# Pairing a strand and seating a helix on a thioesterase domain

An exposed strand edge poses a chemical problem: its backbone is already satisfied by water, so a binder has to replace those hydrogen bonds while accommodating the side chains around them. On this target, a thioesterase domain-containing protein from Lentisphaerota, the edge lay among aromatic rings, small nonpolar groups and charges of both signs. All structures and binding effects described here were computed, not measured.

Target sequence: MYHEMEYRVPYADTDQMGVVYYANYLEYFERSRTEMLRSAGLPYSELEKRGQYLPVSEAYCKYHASARYDDLLTFRSYVKEIRGVRMVIASEVRRGEGLLVSGYVTLVSVNAERKVSRMSNDLIESCKQFFYEPENEQ

Starting minibinder, 68 residues: MEIKIRLDNMSEEELRAILAAFRELLRIAKRRRERDGDDDDDKHIVRLLEVIIRIMERYMDFVFDPDD

Backbone model:
């Protein structure tokens, strides 16, 4: 099941023409996956208190159309893959039914000793609820 | 337009070299803004470079030992 949240675009996210900066979509992806993990009771802040860190090792962003100041956007995130030390989270930014930006990140699990390590079992189990297969290729 | 960044297939030395190159590109982009005035395309490029650099720095901070 995918996670979904709404976001109203403020002026701060836009250029002089009211167009959202390209870079902000990576931050929207981060906001979306952060809230997905929070909804499962394991926000980044809680994982970090436990000495588990999930830096981005790969990011992909495809821009289909632009968002503008005051648009009401929907952010969707879901888990594509969990493999021991890595998790792939896909994200979408939508305006109504229109897909504006799509992509994914790969998160790598790192412990406090700066070693790549398996994700905790409770993180893996909590993230399984967000497995989702979209209909066909987008 | 697409953007793709992959960090886990490179050595620390390779990542540091690429990071230095992105930092130089950011410096150049900021100088163009100062010389030519604000341009929406320049603002988009500057912000994108800043986010990419931040992603790289965070990855390296967590994965590799500190420089010192």
């Amino acid at each position: 099941m995918y996670h979904e949240m709404e976001y109203r675009v403020p002026y701060a996210d836009t250029d002089q023409m009211g167009v959202v900066y390209y870079a902000n979509y990576l931050e929207y992806f981060e906001r979306s996956r952060t809230e997905m993990l929070r909804s499962a009771g394991l926000p980044y802040s809680e994982l970090e208190k436990r000495g588990q860190y999930l830096p981005v090792s790969e990011a992909y962003c495809k821009y289909h159309a632009s968002a503008r100041y005051d648009d009401l956007l929907t952010f969707r995130s879901y888990v594509k893959e969990i493999r021991g030390v890595r998790m792939v989270i896909a994200s979408e930014v939508r305006r109504g039914e229109g897909l504006l930006v799509s992509g994914y990140v790969t998160l790598v699990s790192v412990n406090a000793e700066r070693k790549v390590s398996r994700m905790s079992n409770d993180l893996i189990e909590s993230c399984k609820q967000f497995f989702y297969e979209p209909e066909n290729e987008q | 337009m697409e953007i793709k960044i992959r960090l886990d297939n490179m050595s620390e030395e390779e990542l540091r070299a690429i990071l230095a190159a992105f930092r130089e590109l950011l410096r150049i982009a900021k100088r163009r803004r100062e010389r030519d005035g604000d341009d929406d395309d320049d603002k988009h490029i500057v912000r994108l470079l800043e986010v990419i650099i931040r992603i790289m720095e965070r990855y390296m901070d967590f994965v590799f030992d500190p420089d010192d």

The binder's first strand paired with the target strand running from Ser57 to Tyr63. Its second helix crossed the neighbouring surface from target Asp15 to target Tyr53, and its tail reached target Arg114. Each mutant was built on, and compared with, the working design, meaning the best design up to that point. Below, target residues are labelled as such, and all others belong to the binder.

## The helix face and the paired strand

Following p.Arg54His/p.Tyr59Gln, the complex was predicted to be far less stable. Arg54 had formed a salt bridge with target Glu27, and Tyr59 had rested against target Ser57. The mutant could not be placed reliably on the target, so its contacts were unknown. Losing the positive charge, the aromatic ring or both may have been responsible. The starting sequence remained the working design.

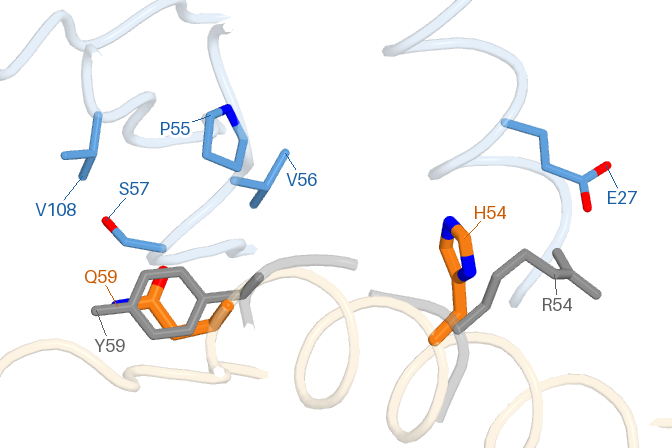
The p.Arg54His/p.Tyr59Gln sites, with old side chains in gray, new ones in orange, and target Glu27, Pro55, Val56, Ser57 and Val108 in blue. Each close-up shows one of several predicted models, with close polar atoms joined by dashes; the text goes by what most predictions agree on, which may be fewer bonds.

With p.Leu7Phe/p.Asp40Glu, the binder was predicted to hold the target about as tightly. Phe7 preserved leucine's backbone hydrogen bond and packing with target Ser57. The longer Glu40 reached target Gln16 but, like aspartate, left a negative charge beside target Asp15, so any repulsion probably persisted. Neither mutation was kept.

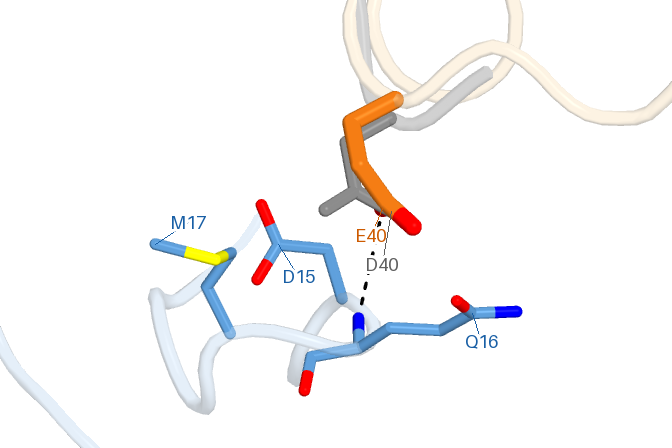
The p.Asp40Glu site beside target Asp15, Gln16 and Met17.

Carrying p.Lys4Ala/p.Leu48Phe, the binder was expected to bind like the working design, which stayed in place. Ala4 gave up lysine's salt bridge with target Glu58 and only grazed target Tyr60, while Phe48 met target Ala23 as leucine had. Arg47 gained a hydrogen bond to target Asn24 and a salt bridge with target Glu27, possibly offsetting the loss.

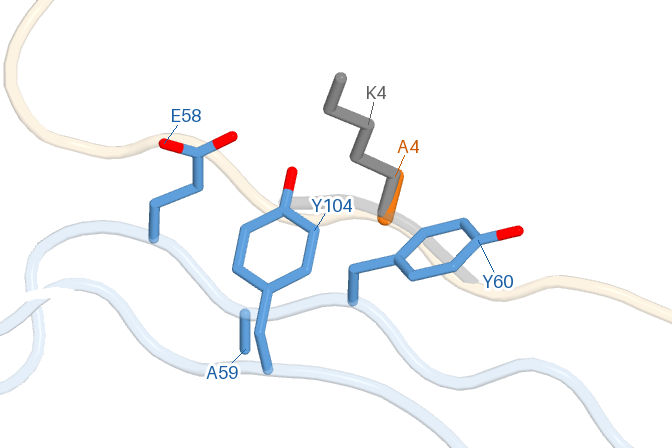
The p.Lys4Ala site with target Glu58, Ala59, Tyr60 and Tyr104.

After p.Glu2Arg/p.Pro66Asn, the computed stability of the complex was about the same. Arg2 still lay against target Tyr60 and Lys62, without glutamate's hydrogen bond to the former or salt bridge with the latter. Asn66 kept little of proline's contact with target Arg114. These interactions seemed dispensable, and the mutant was set aside.

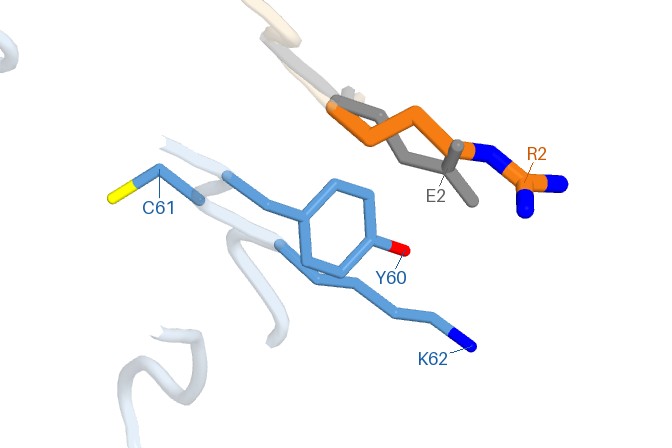
The p.Glu2Arg site near target Tyr60, Cys61 and Lys62.

With p.Ile3Lys/p.Leu48Thr, the modelled binder held the target less tightly and was discarded. Lys3 retained the backbone bond to target Cys61 and the contact with target Tyr63, but brought a charge where isoleucine had been nonpolar. The smaller Thr48 almost lost touch with target Ala23, and His44 lost its hydrogen bond to the backbone of target Tyr22. Either mutation could have weakened hydrophobic packing.

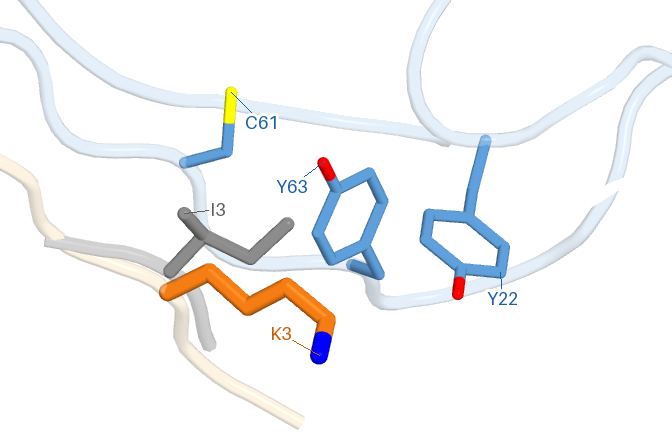
The p.Ile3Lys site among target Tyr22, Cys61 and Tyr63.

Carrying p.Lys43Ile/p.Val51Trp, the binder was predicted to match the working design. Ile43 took over lysine's contact with target Tyr21. Val51 had touched target Ala23, Leu26 and Glu27, whereas tryptophan lay against target Leu26 and Ala59. The large ring apparently found room by exchanging some contacts for others. Neither mutation was adopted.

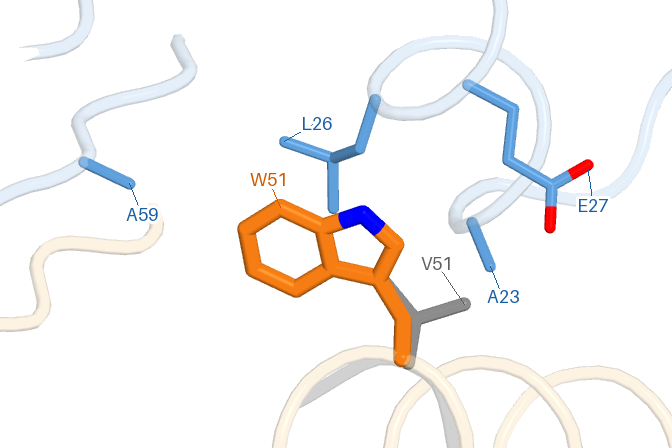
The p.Val51Trp site with target Ala23, Leu26, Glu27 and Ala59.

## Side chains along the strand edge

Following p.Glu2Ala/p.Ile5Leu, the modelled complex was about equally stable, and the working design stood. Ala2 remained against target Tyr60 and Lys62 despite losing glutamate's polar interactions. Leu5 kept isoleucine's hydrogen bond to target Ala59, a link between backbones that either side chain could support.

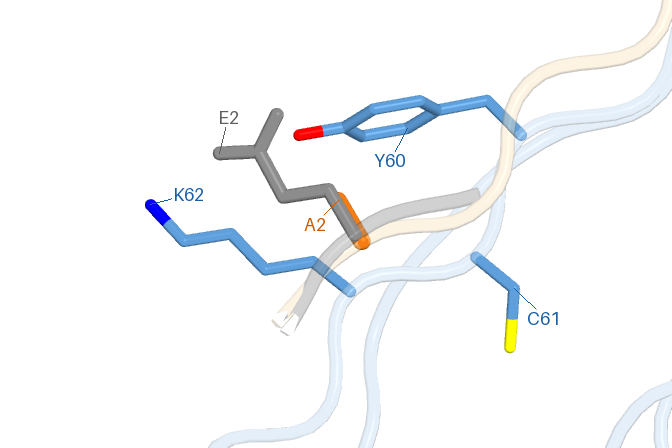
The p.Glu2Ala site beside target Tyr60, Cys61 and Lys62.

With p.Asp8Tyr/p.Lys43Arg, predicted binding was about as tight as before. Tyr8 stayed on target Ser57 and exchanged aspartate's salt bridge with target Arg86 for packing against target Glu58. Arg43 kept the contact with target Tyr21 and also reached target Gln16. A new salt bridge between Arg6 and target Glu58 may have helped balance the exchange. The pair was not retained.

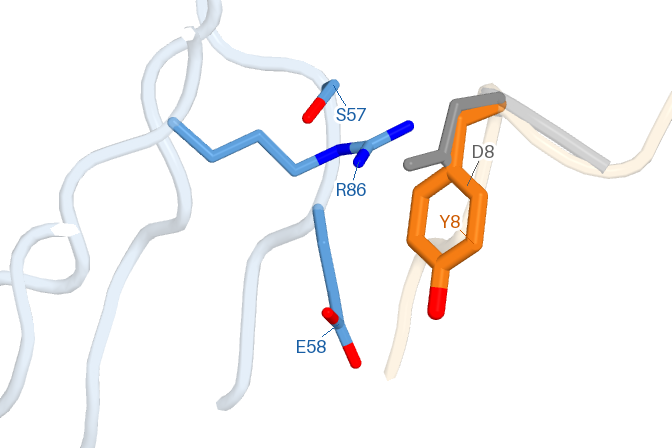
The p.Asp8Tyr site with target Ser57, Glu58 and Arg86.

Carrying p.Glu2Arg/p.Arg6Lys, the binder was computed to bind much like the working design and did not replace it. Arg2 put a positive charge beside target Lys62, where glutamate had offered attraction, and Arg58 lost its salt bridge with target Glu30. Lys6 added a salt bridge to the existing packing with target Glu58. These effects may have cancelled, or each may have been small.

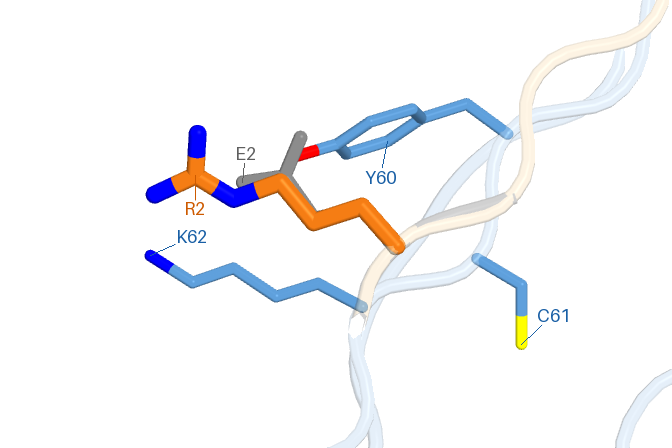
The p.Glu2Arg site alongside target Tyr60, Cys61 and Lys62.

After p.Lys4Leu/p.Phe64Glu, the complex was expected to be about as stable. Leu4 lay against target Glu58 and Tyr60 but could not form lysine's salt bridge. Glu64 kept a backbone hydrogen bond with target Arg114 and paired its charge with target Lys115. Elsewhere, Arg6 gained a salt bridge with target Glu58, while Arg54 lost its bridge with target Glu27. This reshuffling of charge pairs was not carried forward.

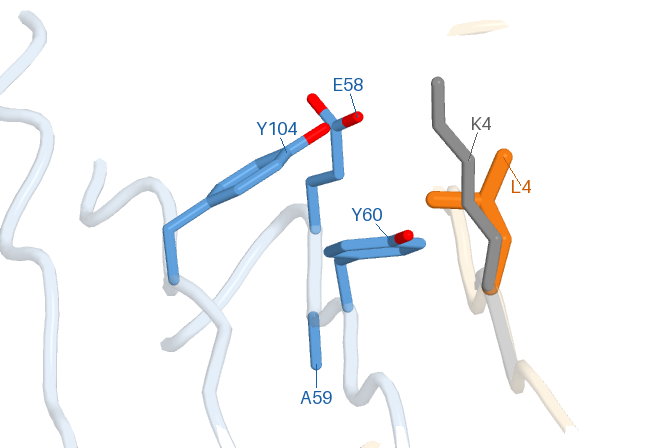
The p.Lys4Leu site near target Glu58, Ala59, Tyr60 and Tyr104.

With p.Lys4Asn/p.Arg58Asn, the binder was predicted to bind roughly as tightly, leaving the working design unchanged. Asn4 still touched target Tyr60 but lacked the salt bridge with target Glu58. Asn58 surrendered arginine's bridges with target Glu30 and Glu48 and merely brushed target Pro55 and Val56. Surface ion pairs often contribute little because water competes for both partners, which could explain this tolerance.

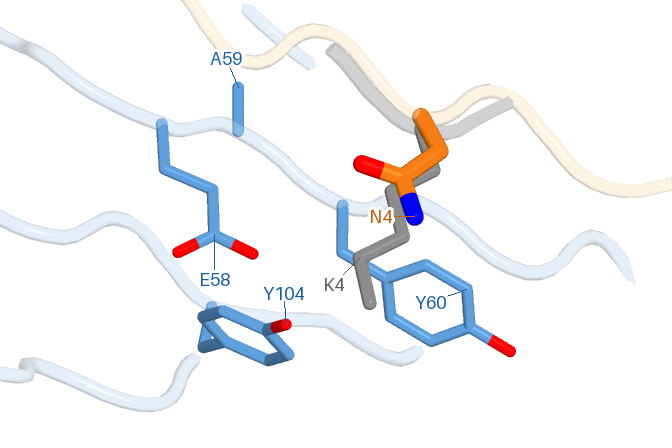
The p.Lys4Asn site beside target Glu58, Ala59, Tyr60 and Tyr104.

Carrying p.Glu2Trp/p.Arg58Asn, the modelled binder bound about as well as the working design. Trp2 leaned on target Tyr60 and Lys62 without glutamate's polar bonds, and Asn58 again lacked arginine's salt bridges. Position 2 had now accepted small, basic and aromatic residues, suggesting little preference there. Neither mutation was kept.

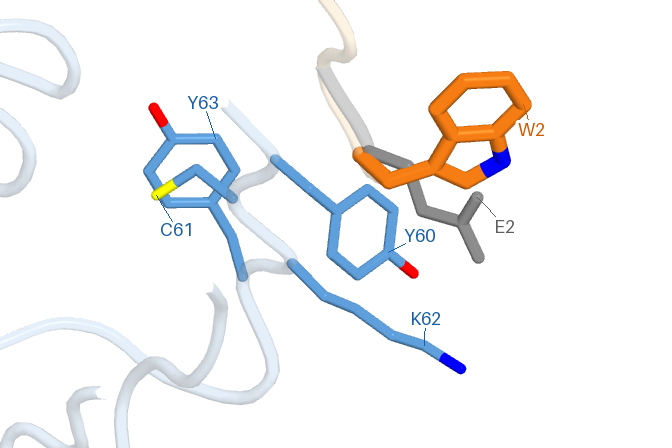
The p.Glu2Trp site with target Tyr60, Cys61, Lys62 and Tyr63.

## Around the target's tyrosines

Following p.Leu7Ser/p.His44Trp, predicted stability was essentially unchanged. Ser7 lost leucine's packing against target Ser57 but preserved the backbone bond. Trp44, whose ring also carries a donor nitrogen, kept the hydrogen bond to target Asp15 and the contacts with target Tyr21 and Tyr22. It spread onto target Val19 and Val20 but lost histidine's bond to the backbone of target Tyr22. Gains and losses perhaps balanced, and the mutant was set aside.

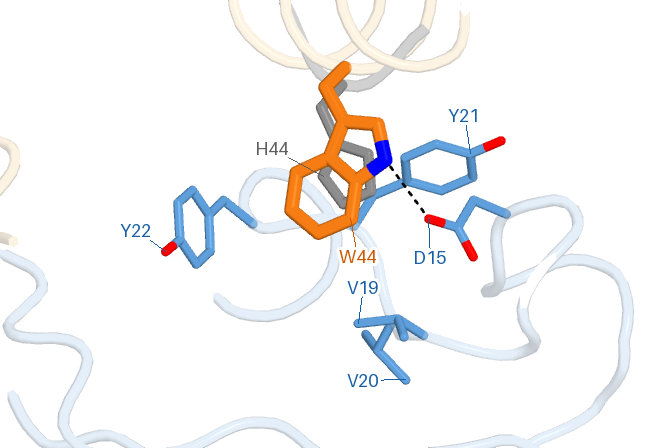
The p.His44Trp site among target Asp15, Val19, Val20, Tyr21 and Tyr22.

With p.Lys4His/p.Phe62His, the binder was predicted to bind more tightly, and it became the working design. His4 replaced lysine's salt bridge with a hydrogen bond to target Glu58 and packed against both that residue and target Tyr60. A ring capable of hydrogen bonding plausibly suited this acidic and aromatic patch. His62 met target Tyr53 and Pro55 as phenylalanine had, while Arg54 lost its bridge with target Glu27. Neither histidine was tested alone, so the credit could not be divided.

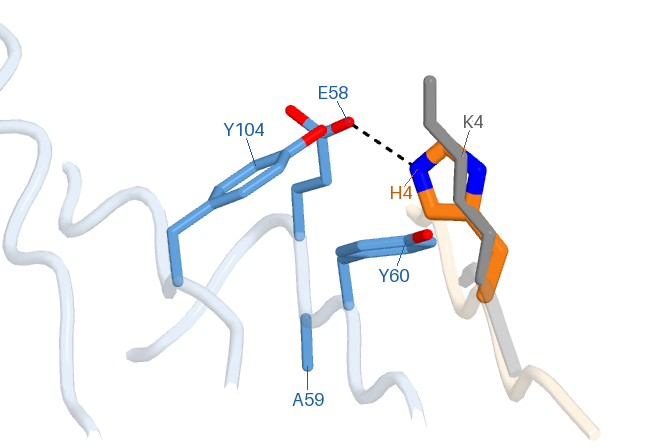
The p.Lys4His site with target Glu58, Ala59, Tyr60 and Tyr104.

Carrying p.Ile3Val/p.Asp65Asn, the binder was expected to bind like this new working design. Val3, branched and nonpolar like isoleucine, maintained the backbone bond to target Cys61 and the packing against target Tyr63. Residue 65 scarcely reached target Arg114 with or without its charge. Both mutations seemed tolerated, but neither was adopted.

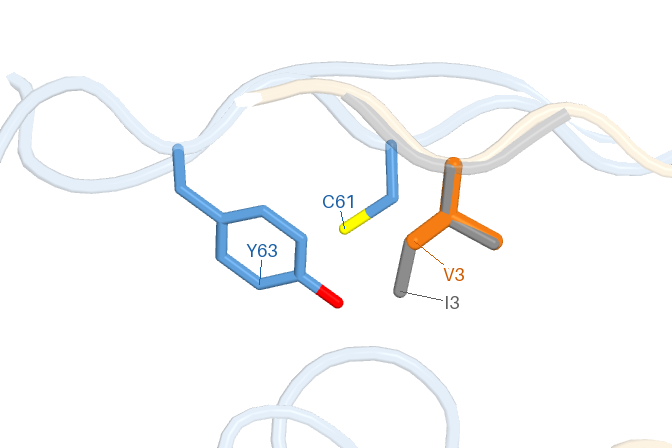
The p.Ile3Val site beside target Cys61 and Tyr63.

After p.Glu2Lys/p.Ile3Lys, the computed complex was far less stable, and the mutant was discarded. Lys2 lost the hydrogen bond to target Tyr60 and brought a like charge close to target Lys62. Lys3 kept isoleucine's contacts with target Cys61 and Tyr63, so contacts alone did not explain the size of the drop. Arginine had been tolerated at position 2, whereas both mutants containing Lys3 fared worse. Partial burial of a charge at position 3 was therefore a plausible cause, though never isolated.

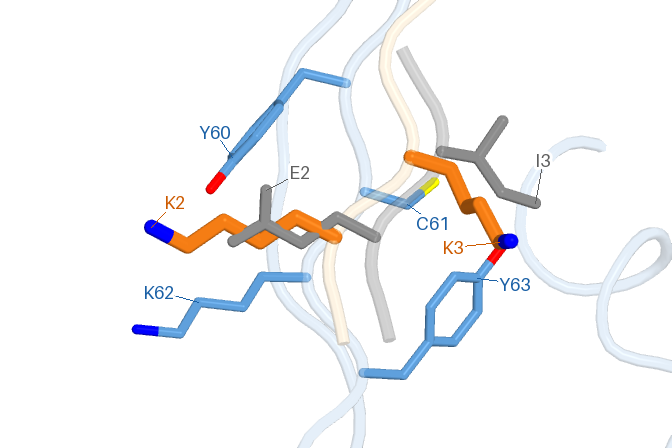
The p.Glu2Lys/p.Ile3Lys sites along target Tyr60, Cys61, Lys62 and Tyr63.

## The helix and the tail

With p.Lys43Glu/p.Ile55Leu, the modelled binder held the target more tightly, and both mutations entered the working design. Glu43 still lay against target Tyr21, and Leu55 against target Val56, so the direct contacts offered no clear explanation. Elsewhere, His4 gained a hydrogen bond to target Tyr104, and Asp40 and the backbone of Asp38 gained hydrogen bonds to target Gln16, although some packing with target Glu27 and Val108 disappeared. The reversed charge or the altered branching may have let the helix settle differently.

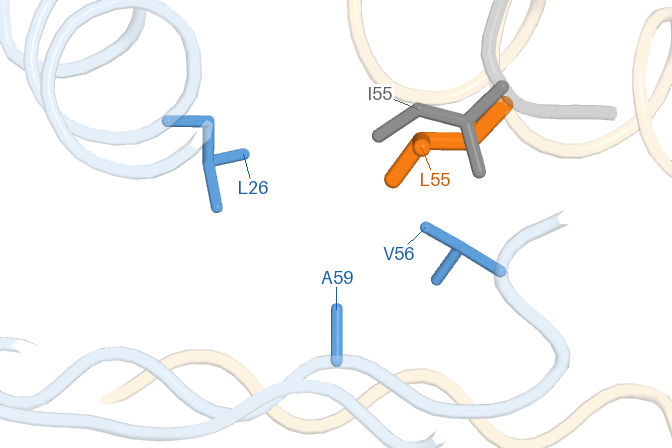
The p.Ile55Leu site among target Leu26, Val56 and Ala59.

Carrying p.Glu12Arg/p.Phe64Asp, the binder was predicted to bind like the working design. Asp64 kept a backbone hydrogen bond with target Arg114 and added a salt bridge to it. However, Arg12 brought a positive charge near that same residue, where Glu12 had made no lasting contact, and Pro66 lost its packing there. Attraction and repulsion may have offset each other, and neither mutation was kept.

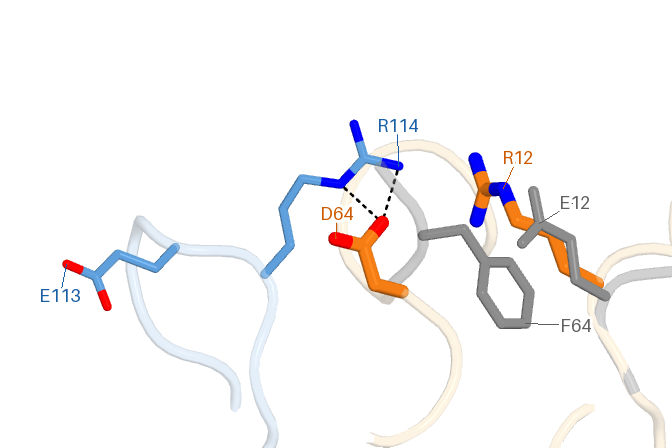
The p.Glu12Arg/p.Phe64Asp sites near target Glu113 and Arg114.

## The interface as a whole

The best design overall carried p.Lys4His/p.Lys43Glu/p.Ile55Leu/p.Phe62His. It was predicted to bind better than the starting design, and its interface was modelled with confidence.

Final sequence: MEIHIRLDNMSEEELRAILAAFRELLRIAKRRRERDGDDDDDEHIVRLLEVIIRLMERYMDHVFDPDD

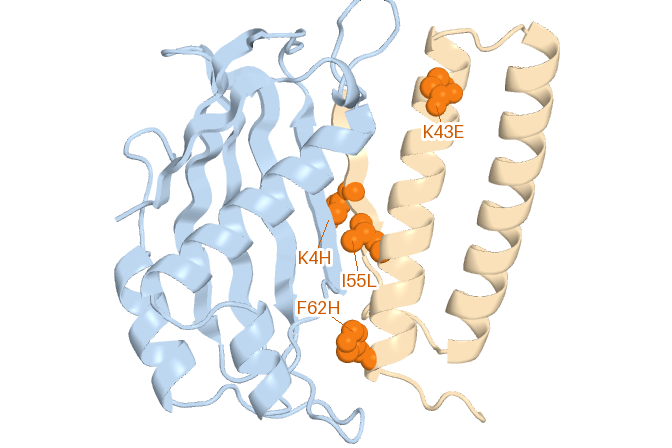
The whole final complex, with the target in pale blue, the binder in pale orange and the side chains that differ from the start as orange spheres.

The predictions favored a binder whose backbone at positions 1, 3, 5 and 7 paired with target Tyr63, Cys61, Ala59 and Ser57. Along that strand they favored a branched nonpolar residue, isoleucine or valine, at position 3 against target Tyr63. Histidine at position 4, between target Glu58, Tyr60 and Tyr104, was favored together with histidine at position 62, against target Tyr53 and Pro55. Position 2 accepted widely different side chains.

On the helix, the favored arrangement placed a hydrogen-bonding ring at position 44 beside target Asp15, and nonpolar residues at positions 48, 51 and 55 over target Ala23, Leu26 and Val56. Leu55 and Glu43 were supported as a pair. Mutants with larger rings at positions 44, 48 or 51, or with extra salt bridges from the tail, showed no predicted gain. The changes to avoid, according to the predictions, were lysine at position 3, possibly a small polar residue at position 48, and the joint replacement of Arg54 and Tyr59 by histidine and glutamine.